# Mutating a nanobody against a glutaredoxin domain-containing protein

The target was a glutaredoxin domain-containing protein.

Target sequence: MNFLIYGKNNCPFCEMAKQLLTQREKSFNYLTLNEDYSLDHVQDVITAKTGVPPRTFPQILVQKGDEDYVYVGGFDQLREYMAQIAE

Starting nanobody, numbered sequentially along the chain: ELQLVESGGGLVQAGGSLTVSCAASGFTFSDFLMGWSRQAPGKERELVAAIADESLTYYADTVKGRFTISRDNAKNTLYLQMNSLKPEDTAMYYCAAYDREVELSFREDNVYWGQGTQVTVSG

Modelled complex:
Amino acid sequence: MNFLIYGKNNCPFCEMAKQLLTQREKSFNYLTLNEDYSLDHVQDVITAKTGVPPRTFPQILVQKGDEDYVYVGGFDQLREYMAQIAE
Amino acid sequence: ELQLVESGGGLVQAGGSLTVSCAASGFTFSDFLMGWSRQAPGKERELVAAIADESLTYYADTVKGRFTISRDNAKNTLYLQMNSLKPEDTAMYYCAAYDREVELSFREDNVYWGQGTQVTVSG
Repeated sequence: MNFLIYGKNNCPFCEMAKQLLTQREKSFNYLTLNEDYSLDHVQDVITAKTGVPPRTFPQILVQKGDEDYVYVGGFDQLREYMAQIAE
Repeated sequence: ELQLVESGGGLVQAGGSLTVSCAASGFTFSDFLMGWSRQAPGKERELVAAIADESLTYYADTVKGRFTISRDNAKNTLYLQMNSLKPEDTAMYYCAAYDREVELSFREDNVYWGQGTQVTVSG
């Protein structure tokens, strides 16, 4: 499985998301606002997945194998997701 | 009601050490992600370190291995121990409180800042 994080610079919750995934030995790609994507892009992606535009950072998705990305949410939702899949 | 008061800044020689502190009041301290950011003249404020709990911390690459963030939830106090200080560490250091239940907004409306404490490192 591979995580995708839409984040930005100077974002504590974004950095905490990366630290959590690193500690749990999970792979991820991290995208930085205005370097790798625009605000409009992440709003479109998340709205397509959830039906509502995002308002906060980070925005996190997960892909299992070759499946489509599934929306996880922000940092607190990532922590809940990681607890649910813990062995 | 929420207040963050930094202290412990000052003038220090390169290679020296300094601890800055942040006294917090007006909120349940243990519920917040806490952090230190710094701003040098003419530069943007940058995140230096953050702590959710003892097992989950973040450090900027420029300070990793030299700075240690810690918190004492019984005293509602955040600390930053700064070792091996360099002139490049000269900045105003700000305490920040981030509400864990209200994520960082696109406008950063859920970040509370202290007034800052100046750290000046002379070569």

All structures and effects on binding described here were computed, and none has been tested by experiment.

## Thr57Val, Tyr58Val and Phe106Met

Together, Thr57Val, Tyr58Val and Phe106Met made no predicted difference, so the starting design remained the parent. In CDR2, Val57 stayed at the fringe of the interface, while Val58 touched target Met16 and Gln19 as well as Glu15. In CDR3, Met106 kept target Leu39 and added the loop from Pro54 to Phe57. Salt bridges also formed with target Lys8 and Arg55, yet the extra contacts brought no net benefit.

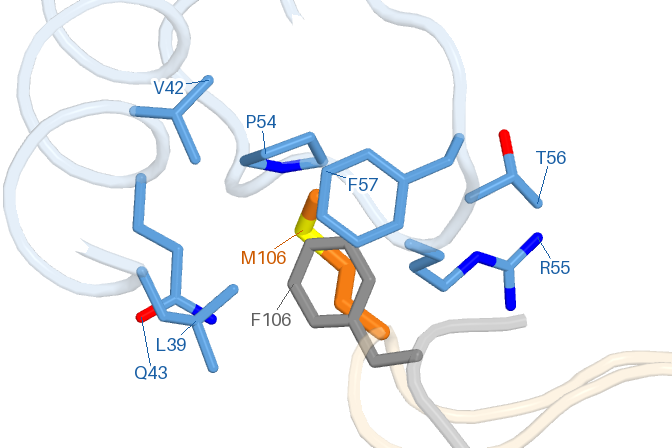
Phe106Met near target Leu39 and Pro54 to Phe57, with the old side chain gray, the new one orange and target residues blue. Dashes in these pictures mark polar contacts in a single prediction; only those that persist from model to model count as bonds in the text.

## Leu33Ala

Leu33Ala, in CDR1, was expected to hurt and was dropped. Leucine had rested against target Pro12, Phe13 and Met16, whereas alanine reached only Phe13. A lone methyl group probably left too much of this hydrophobic patch uncovered.

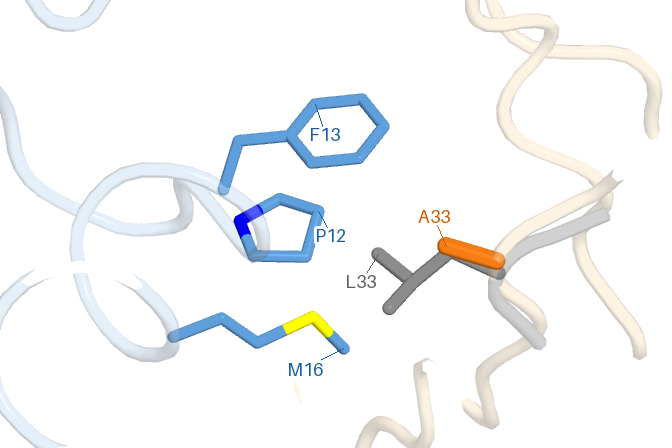
Leu33Ala beside target Pro12, Phe13 and Met16.

## Ala52Asp and Val102Pro

Ala52Asp with Val102Pro gave a predicted gain, and this mutant became the parent. In CDR2, Ala52 had only grazed target Met16. Aspartate packed against it and formed a salt bridge with target Arg79, as did the binder's Glu54.

In CDR3, Val102 had lacked a stable contact, but proline met target Lys8, Cys11 and Phe57, with a hydrogen bond between its backbone and that of Phe57. Charge pairing and a stiffer loop are both plausible explanations, which this mutant could not separate.

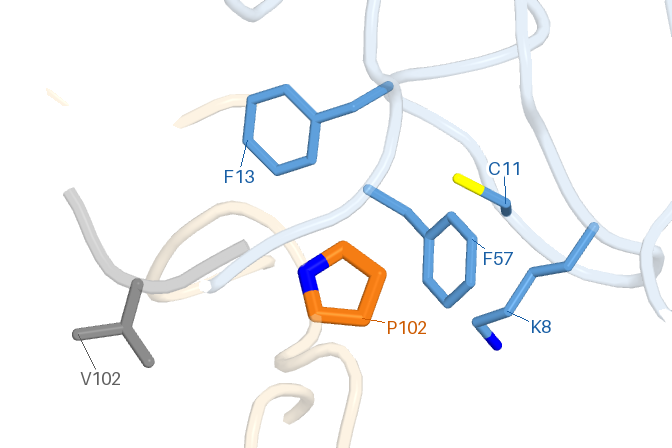
Val102Pro near target Lys8, Cys11, Phe13 and Phe57, with the old binder overlaid on the new pose.

## Ile51Phe and Leu56Tyr

The CDR2 pair Ile51Phe and Leu56Tyr produced a predicted loss. Leu56 had nestled among target Met16, Gln19, Leu20 and Phe75. Tyrosine kept only Phe75, and the nanobody shifted on the target. Position 51 merely brushed target Met16 before and after. The larger, more polar tyrosine may have fitted poorly, though either mutation could have been responsible, and neither was kept.

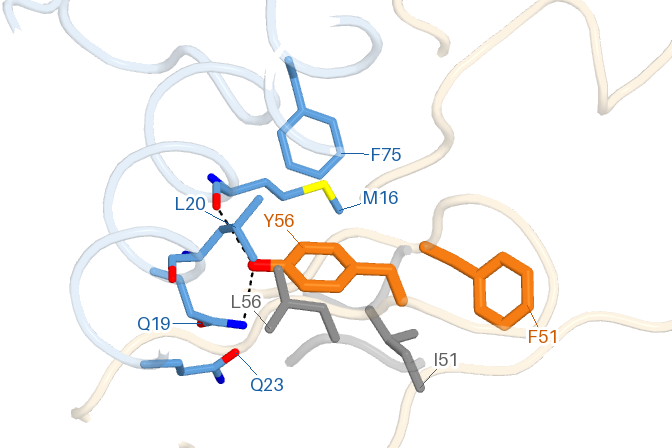
Leu56Tyr and Ile51Phe with target Met16, Gln19, Leu20, Gln23 and Phe75.

## Ile51Phe

On its own, Ile51Phe was expected to hurt too. Its contact with target Met16 remained marginal, but binder Glu54 lost its salt bridge to target Arg79, and binder Pro102 stopped packing against target Phe57. New hydrogen bonds elsewhere did not compensate. This isoleucine usually points into a nanobody's core, so a ring there may have distorted CDR2.

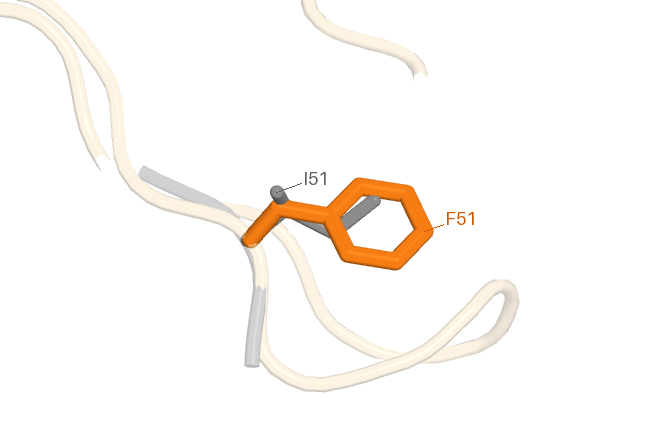
Ile51Phe, with no target residue close enough to draw.

## Glu101Leu

Glu101Leu left predicted binding about the same and was not retained. This CDR3 glutamate had touched target Phe13, Thr56, Phe57 and Gly74, with hydrogen bonds to Thr56 and the backbone of Phe75. Leucine held none of these. Perhaps the hydrogen bonds had only just repaid the cost of taking a charged group out of water.

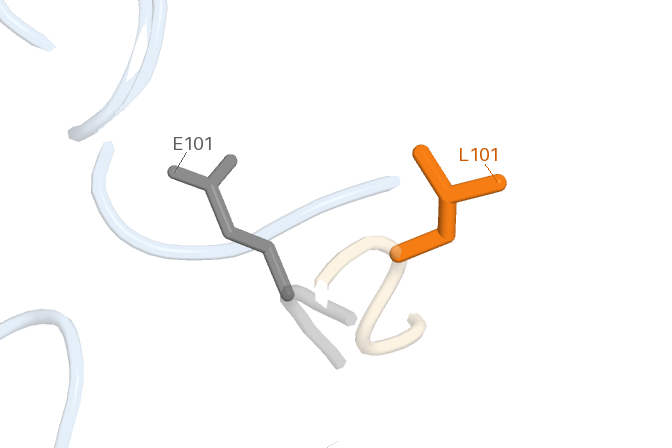
Glu101Leu, with the old binder overlaid on the new pose and no target residue within drawing range.

## Tyr98Lys

Tyr98Lys brought a large predicted loss. The CDR3 tyrosine had lain against target Pro12 and Phe13, whose rings make good partners for an aromatic side chain. The mutant could not be placed reliably on the target, so its contacts were unknown. A flexible, charged lysine was probably a poor substitute on this nonpolar surface.

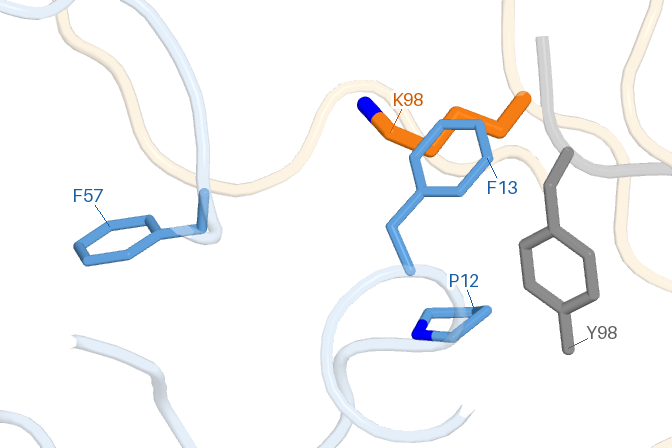
Tyr98Lys with target Pro12, Phe13 and Phe57.

## Tyr58Ala

Tyr58Ala was expected to help and was carried forward. Alanine still touched target Glu15, as tyrosine had, and the differences lay elsewhere. Framework Leu47 gained a backbone hydrogen bond to target Asn10, while binder Arg100 and Phe106 picked up target Phe13 and Thr56, respectively. Some packing against target Met16 and Phe57 was lost. Removing the bulky ring may have let the nanobody settle more comfortably.

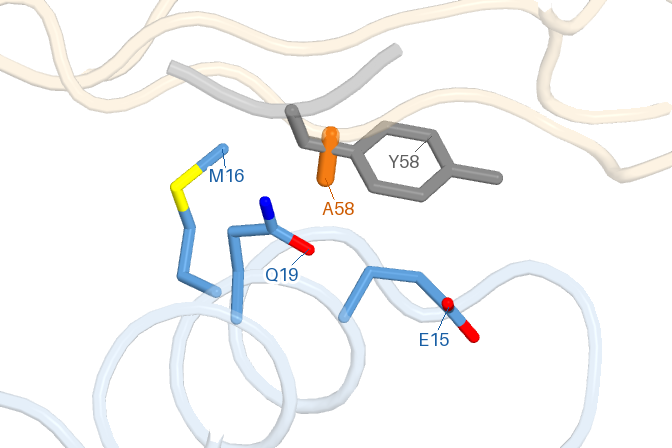
Tyr58Ala beside target Glu15, Met16 and Gln19.

## Asp52Ala, Glu101Asp and Glu108Asp

Combining Asp52Ala, Glu101Asp and Glu108Asp was expected to hurt badly. Binder positions 52, 53 and 54 all lost their salt bridges to target Arg79, and alanine only skimmed target Met16. Position 101 had no lasting contact in either design, while Asp108 gained a salt bridge to target Lys8. Breaking up the acidic cluster was the likeliest cause, although it was not isolated here.

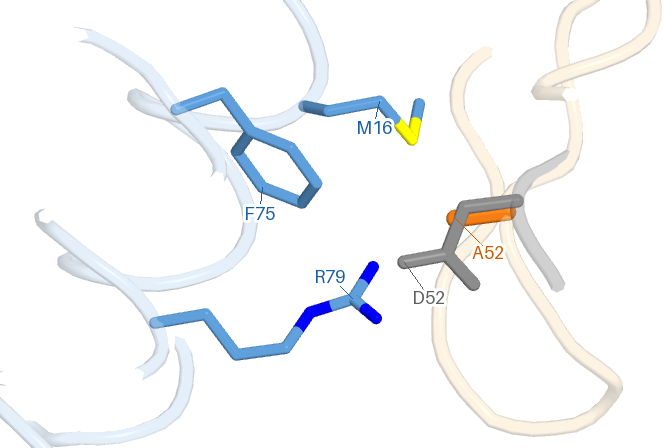
Asp52Ala with target Met16, Phe75 and Arg79.

## Ser105Tyr

The prediction for Ser105Tyr was neutral, and the parent stayed. Serine had scarcely reached target Arg55, whereas tyrosine leaned on target Leu39 and hydrogen-bonded to Gln43. As with the earlier mutant containing Met106, more contact with this side of the target did not translate into better predicted binding.

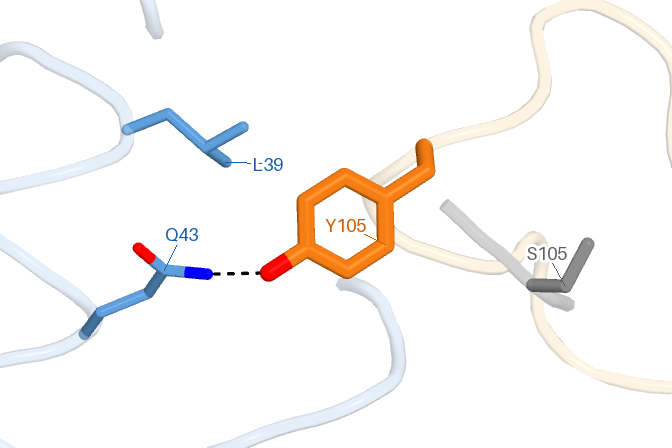
Ser105Tyr near target Leu39 and Gln43, with the old binder overlaid on the new pose.

## Thr57Ala, Asp99Ser and Leu104Glu

Thr57Ala, Asp99Ser and Leu104Glu together yielded a predicted gain, and all three entered the parent. None made substantial contact. Ala57, like threonine, grazed target Met16 and Gln19. Ser99 came just within reach of target Phe13, and Glu104 gave up leucine's faint contacts with target Arg55 to Phe57.

Elsewhere, binder Leu33 and Ala50 closed onto target Met16, and binder Ala58 onto target Gln19. The benefit may therefore have come from tighter packing along that helix, with no single mutation clearly responsible.

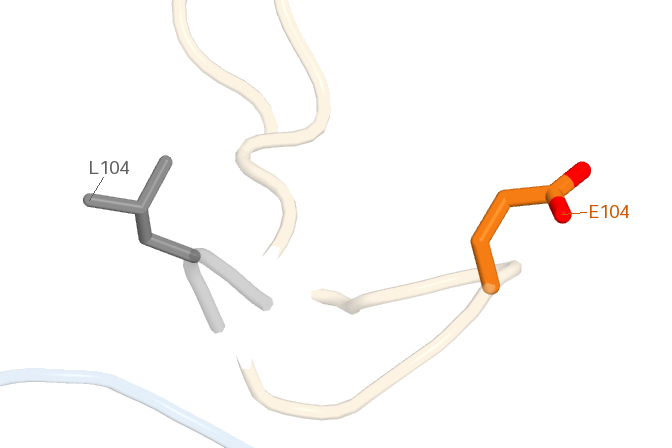
Leu104Glu, with the old binder overlaid on the new pose and no target residue near enough to show.

## Glu103Gly

Glu103Gly was expected neither to help nor to hurt, and it was set aside. Neither residue made a persistent contact with the target, which suggests that this CDR3 side chain contributed little in the parent.

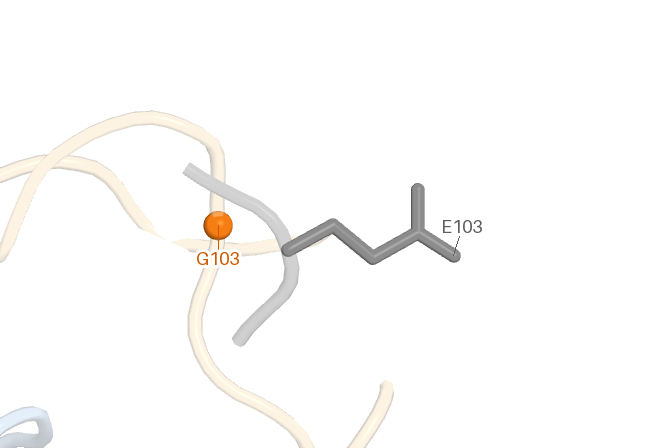
Glu103Gly, with no target residue within drawing range.

## Asp52Ala and Arg100Leu

Asp52Ala paired with Arg100Leu led to a large predicted loss. Alanine loosened the packing against target Met16 and Phe75, and binder positions 52 and 54 both lost their salt bridges to target Arg79. Leu100 still touched target Phe13 and removed a positive charge from beside Arg79, but it sacrificed arginine's salt bridge to target Asp76. Losing charge pairs on this helix probably outweighed any relief from repulsion.

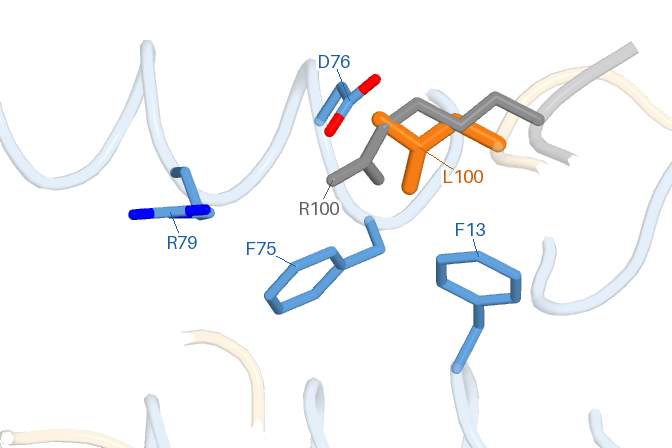
Arg100Leu with target Phe13, Phe75, Asp76 and Arg79.

## Asp53Glu, Tyr98Lys and Arg107Thr

The mutant carrying Asp53Glu, Tyr98Lys and Arg107Thr showed a steep predicted loss. Glu53 preserved the salt bridge to target Arg79. Lys98 touched target Phe13 but no longer Pro12, and Thr107 lacked arginine's backbone hydrogen bond to target Lys8. Given its earlier result alone, Tyr98Lys was the leading suspect.

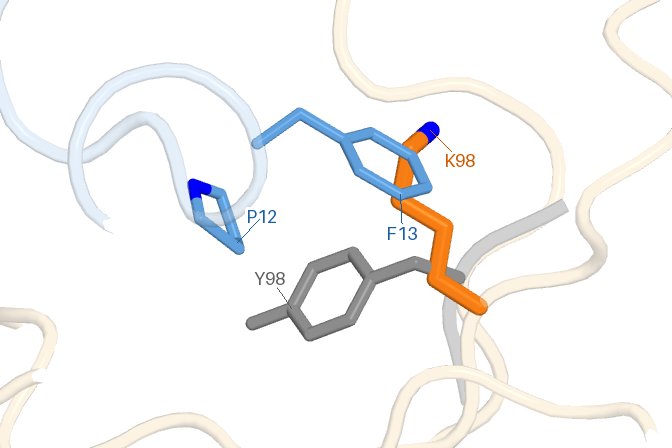
Tyr98Lys beside target Pro12 and Phe13.

## Asp52Gln

Asp52Gln was expected to hurt. Glutamine lay against target Arg79 but, being neutral, could not form aspartate's salt bridge, and it no longer packed against target Met16 or Phe75. Binder Asp53 lost its bridge to Arg79 as well. This single mutation showed that Asp52 itself mattered to the prediction, probably through both its charge and its compact shape.

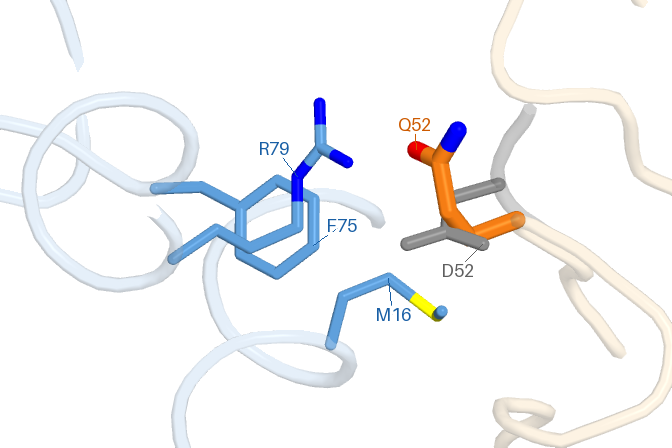
Asp52Gln with target Met16, Phe75 and Arg79.

## Phe106Gly

With Phe106Gly, predicted binding was essentially unchanged, and the parent kept its phenylalanine. The ring had touched target Leu39, Gln43 and the loop from Pro54 to Phe57, while glycine made no stable contact. The contacts do not explain why removing so much packing cost so little.

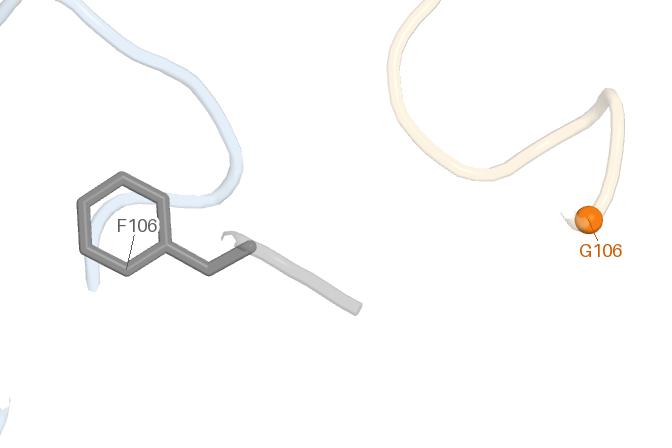
Phe106Gly, with the old binder overlaid on the new pose and no target residue close enough to draw.

## Tyr98Pro, Arg100Gln and Asp109Ser

The CDR3 mutations Tyr98Pro, Arg100Gln and Asp109Ser were expected to hurt severely. Pro98 still met target Pro12 and Phe13, and Gln100 still met Phe13. However, the salt bridges from binder position 100 to target Asp76 and from position 109 to target Lys8 disappeared. Those losses, the missing aromatic ring or proline's constraint on the backbone could each have contributed.

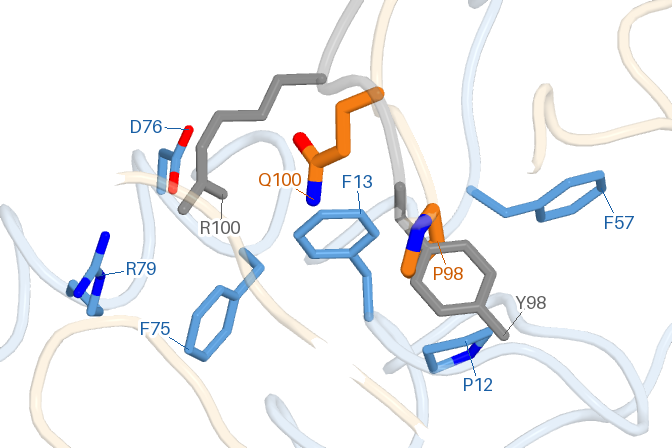
Arg100Gln and Tyr98Pro with target Pro12, Phe13, Phe57, Phe75, Asp76 and Arg79.

## Ile51Trp

Ile51Trp caused a large predicted loss. Like isoleucine, tryptophan hardly reached target Met16. Binder Leu56 gained contact with target Phe75, but binder Asp53 lost its salt bridge to target Arg79. This echoed Ile51Phe and suggests that bulk at position 51 disturbed the neighboring acidic residues.

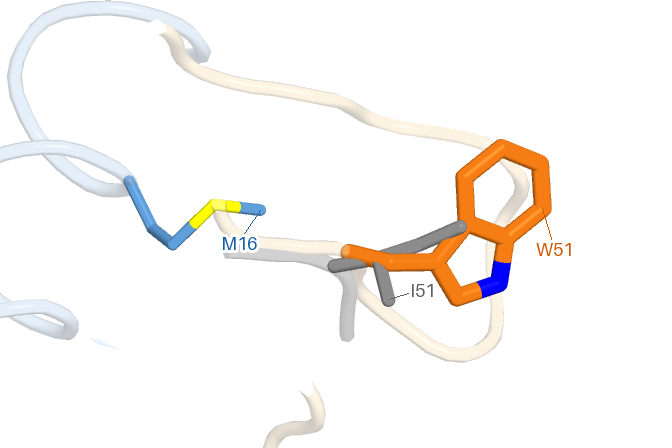
Ile51Trp near target Met16.

## Leu56Phe

For Leu56Phe, the result was a predicted loss. Phenylalanine touched target Met16, Gln19 and Leu20 just as leucine had. Elsewhere, backbone hydrogen bonds to target Asn10 and Gln19 appeared, while binder Ala50 came away from target Met16. The contacts offered no clear explanation, though a flat ring may have suited the helix less well than a branched side chain.

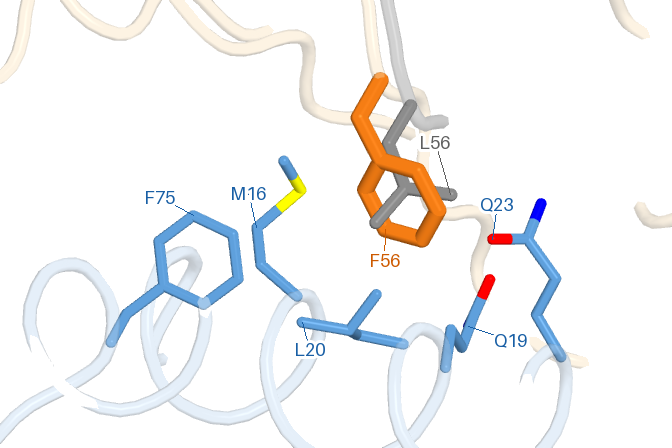
Leu56Phe with target Met16, Gln19, Leu20, Gln23 and Phe75.

## The final design

The best design carried Ala52Asp, Thr57Ala, Tyr58Ala, Asp99Ser, Val102Pro and Leu104Glu. It showed a large predicted gain over the starting nanobody, and its interface was modeled with confidence.

Final sequence: ELQLVESGGGLVQAGGSLTVSCAASGFTFSDFLMGWSRQAPGKERELVAAIDDESLAAYADTVKGRFTISRDNAKNTLYLQMNSLKPEDTAMYYCAAYSREPEESFREDNVYWGQGTQVTVSG

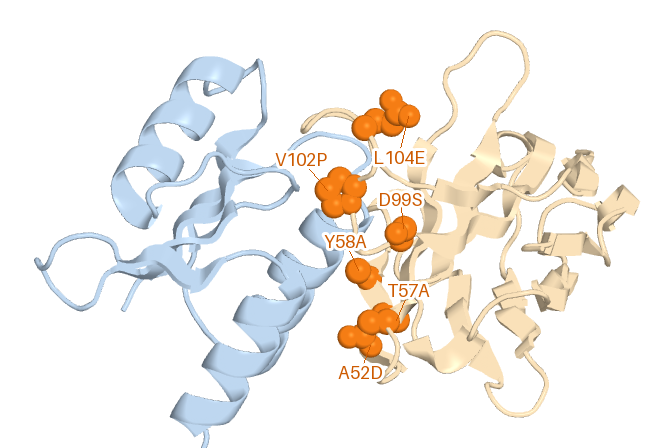
The final complex, with the target pale blue, the binder pale orange and side chains that differ from the start as orange spheres.

## What this target wants from a binder

The predictions favored nonpolar cover for target Pro12, Phe13 and Met16, supplied by leucine at binder position 33 and an aromatic tyrosine at 98. Farther along that helix, they preferred leucine to a ring at binder position 56, and alanine to tyrosine at 58.

They also favored an acidic CDR2 facing target Arg79, with a short, charged Asp52 supported by Asp53 and Glu54. The salt bridges from binder Arg100 to target Asp76 and from binder Asp109 to target Lys8 may be worth preserving, as may binder Pro102, although these positions were only changed alongside others.

The changes to avoid were bulky aromatics at binder position 51, neutral residues at 52, lysine at 98 and trimming Leu33 to alanine. Binder positions 101, 103, 105 and 106 tolerated the single mutations tried, even when contacts came or went. Overall, the predictions rewarded a close fit around the hydrophobic patch and charge pairing with target Arg79 more than they rewarded extra contact alone.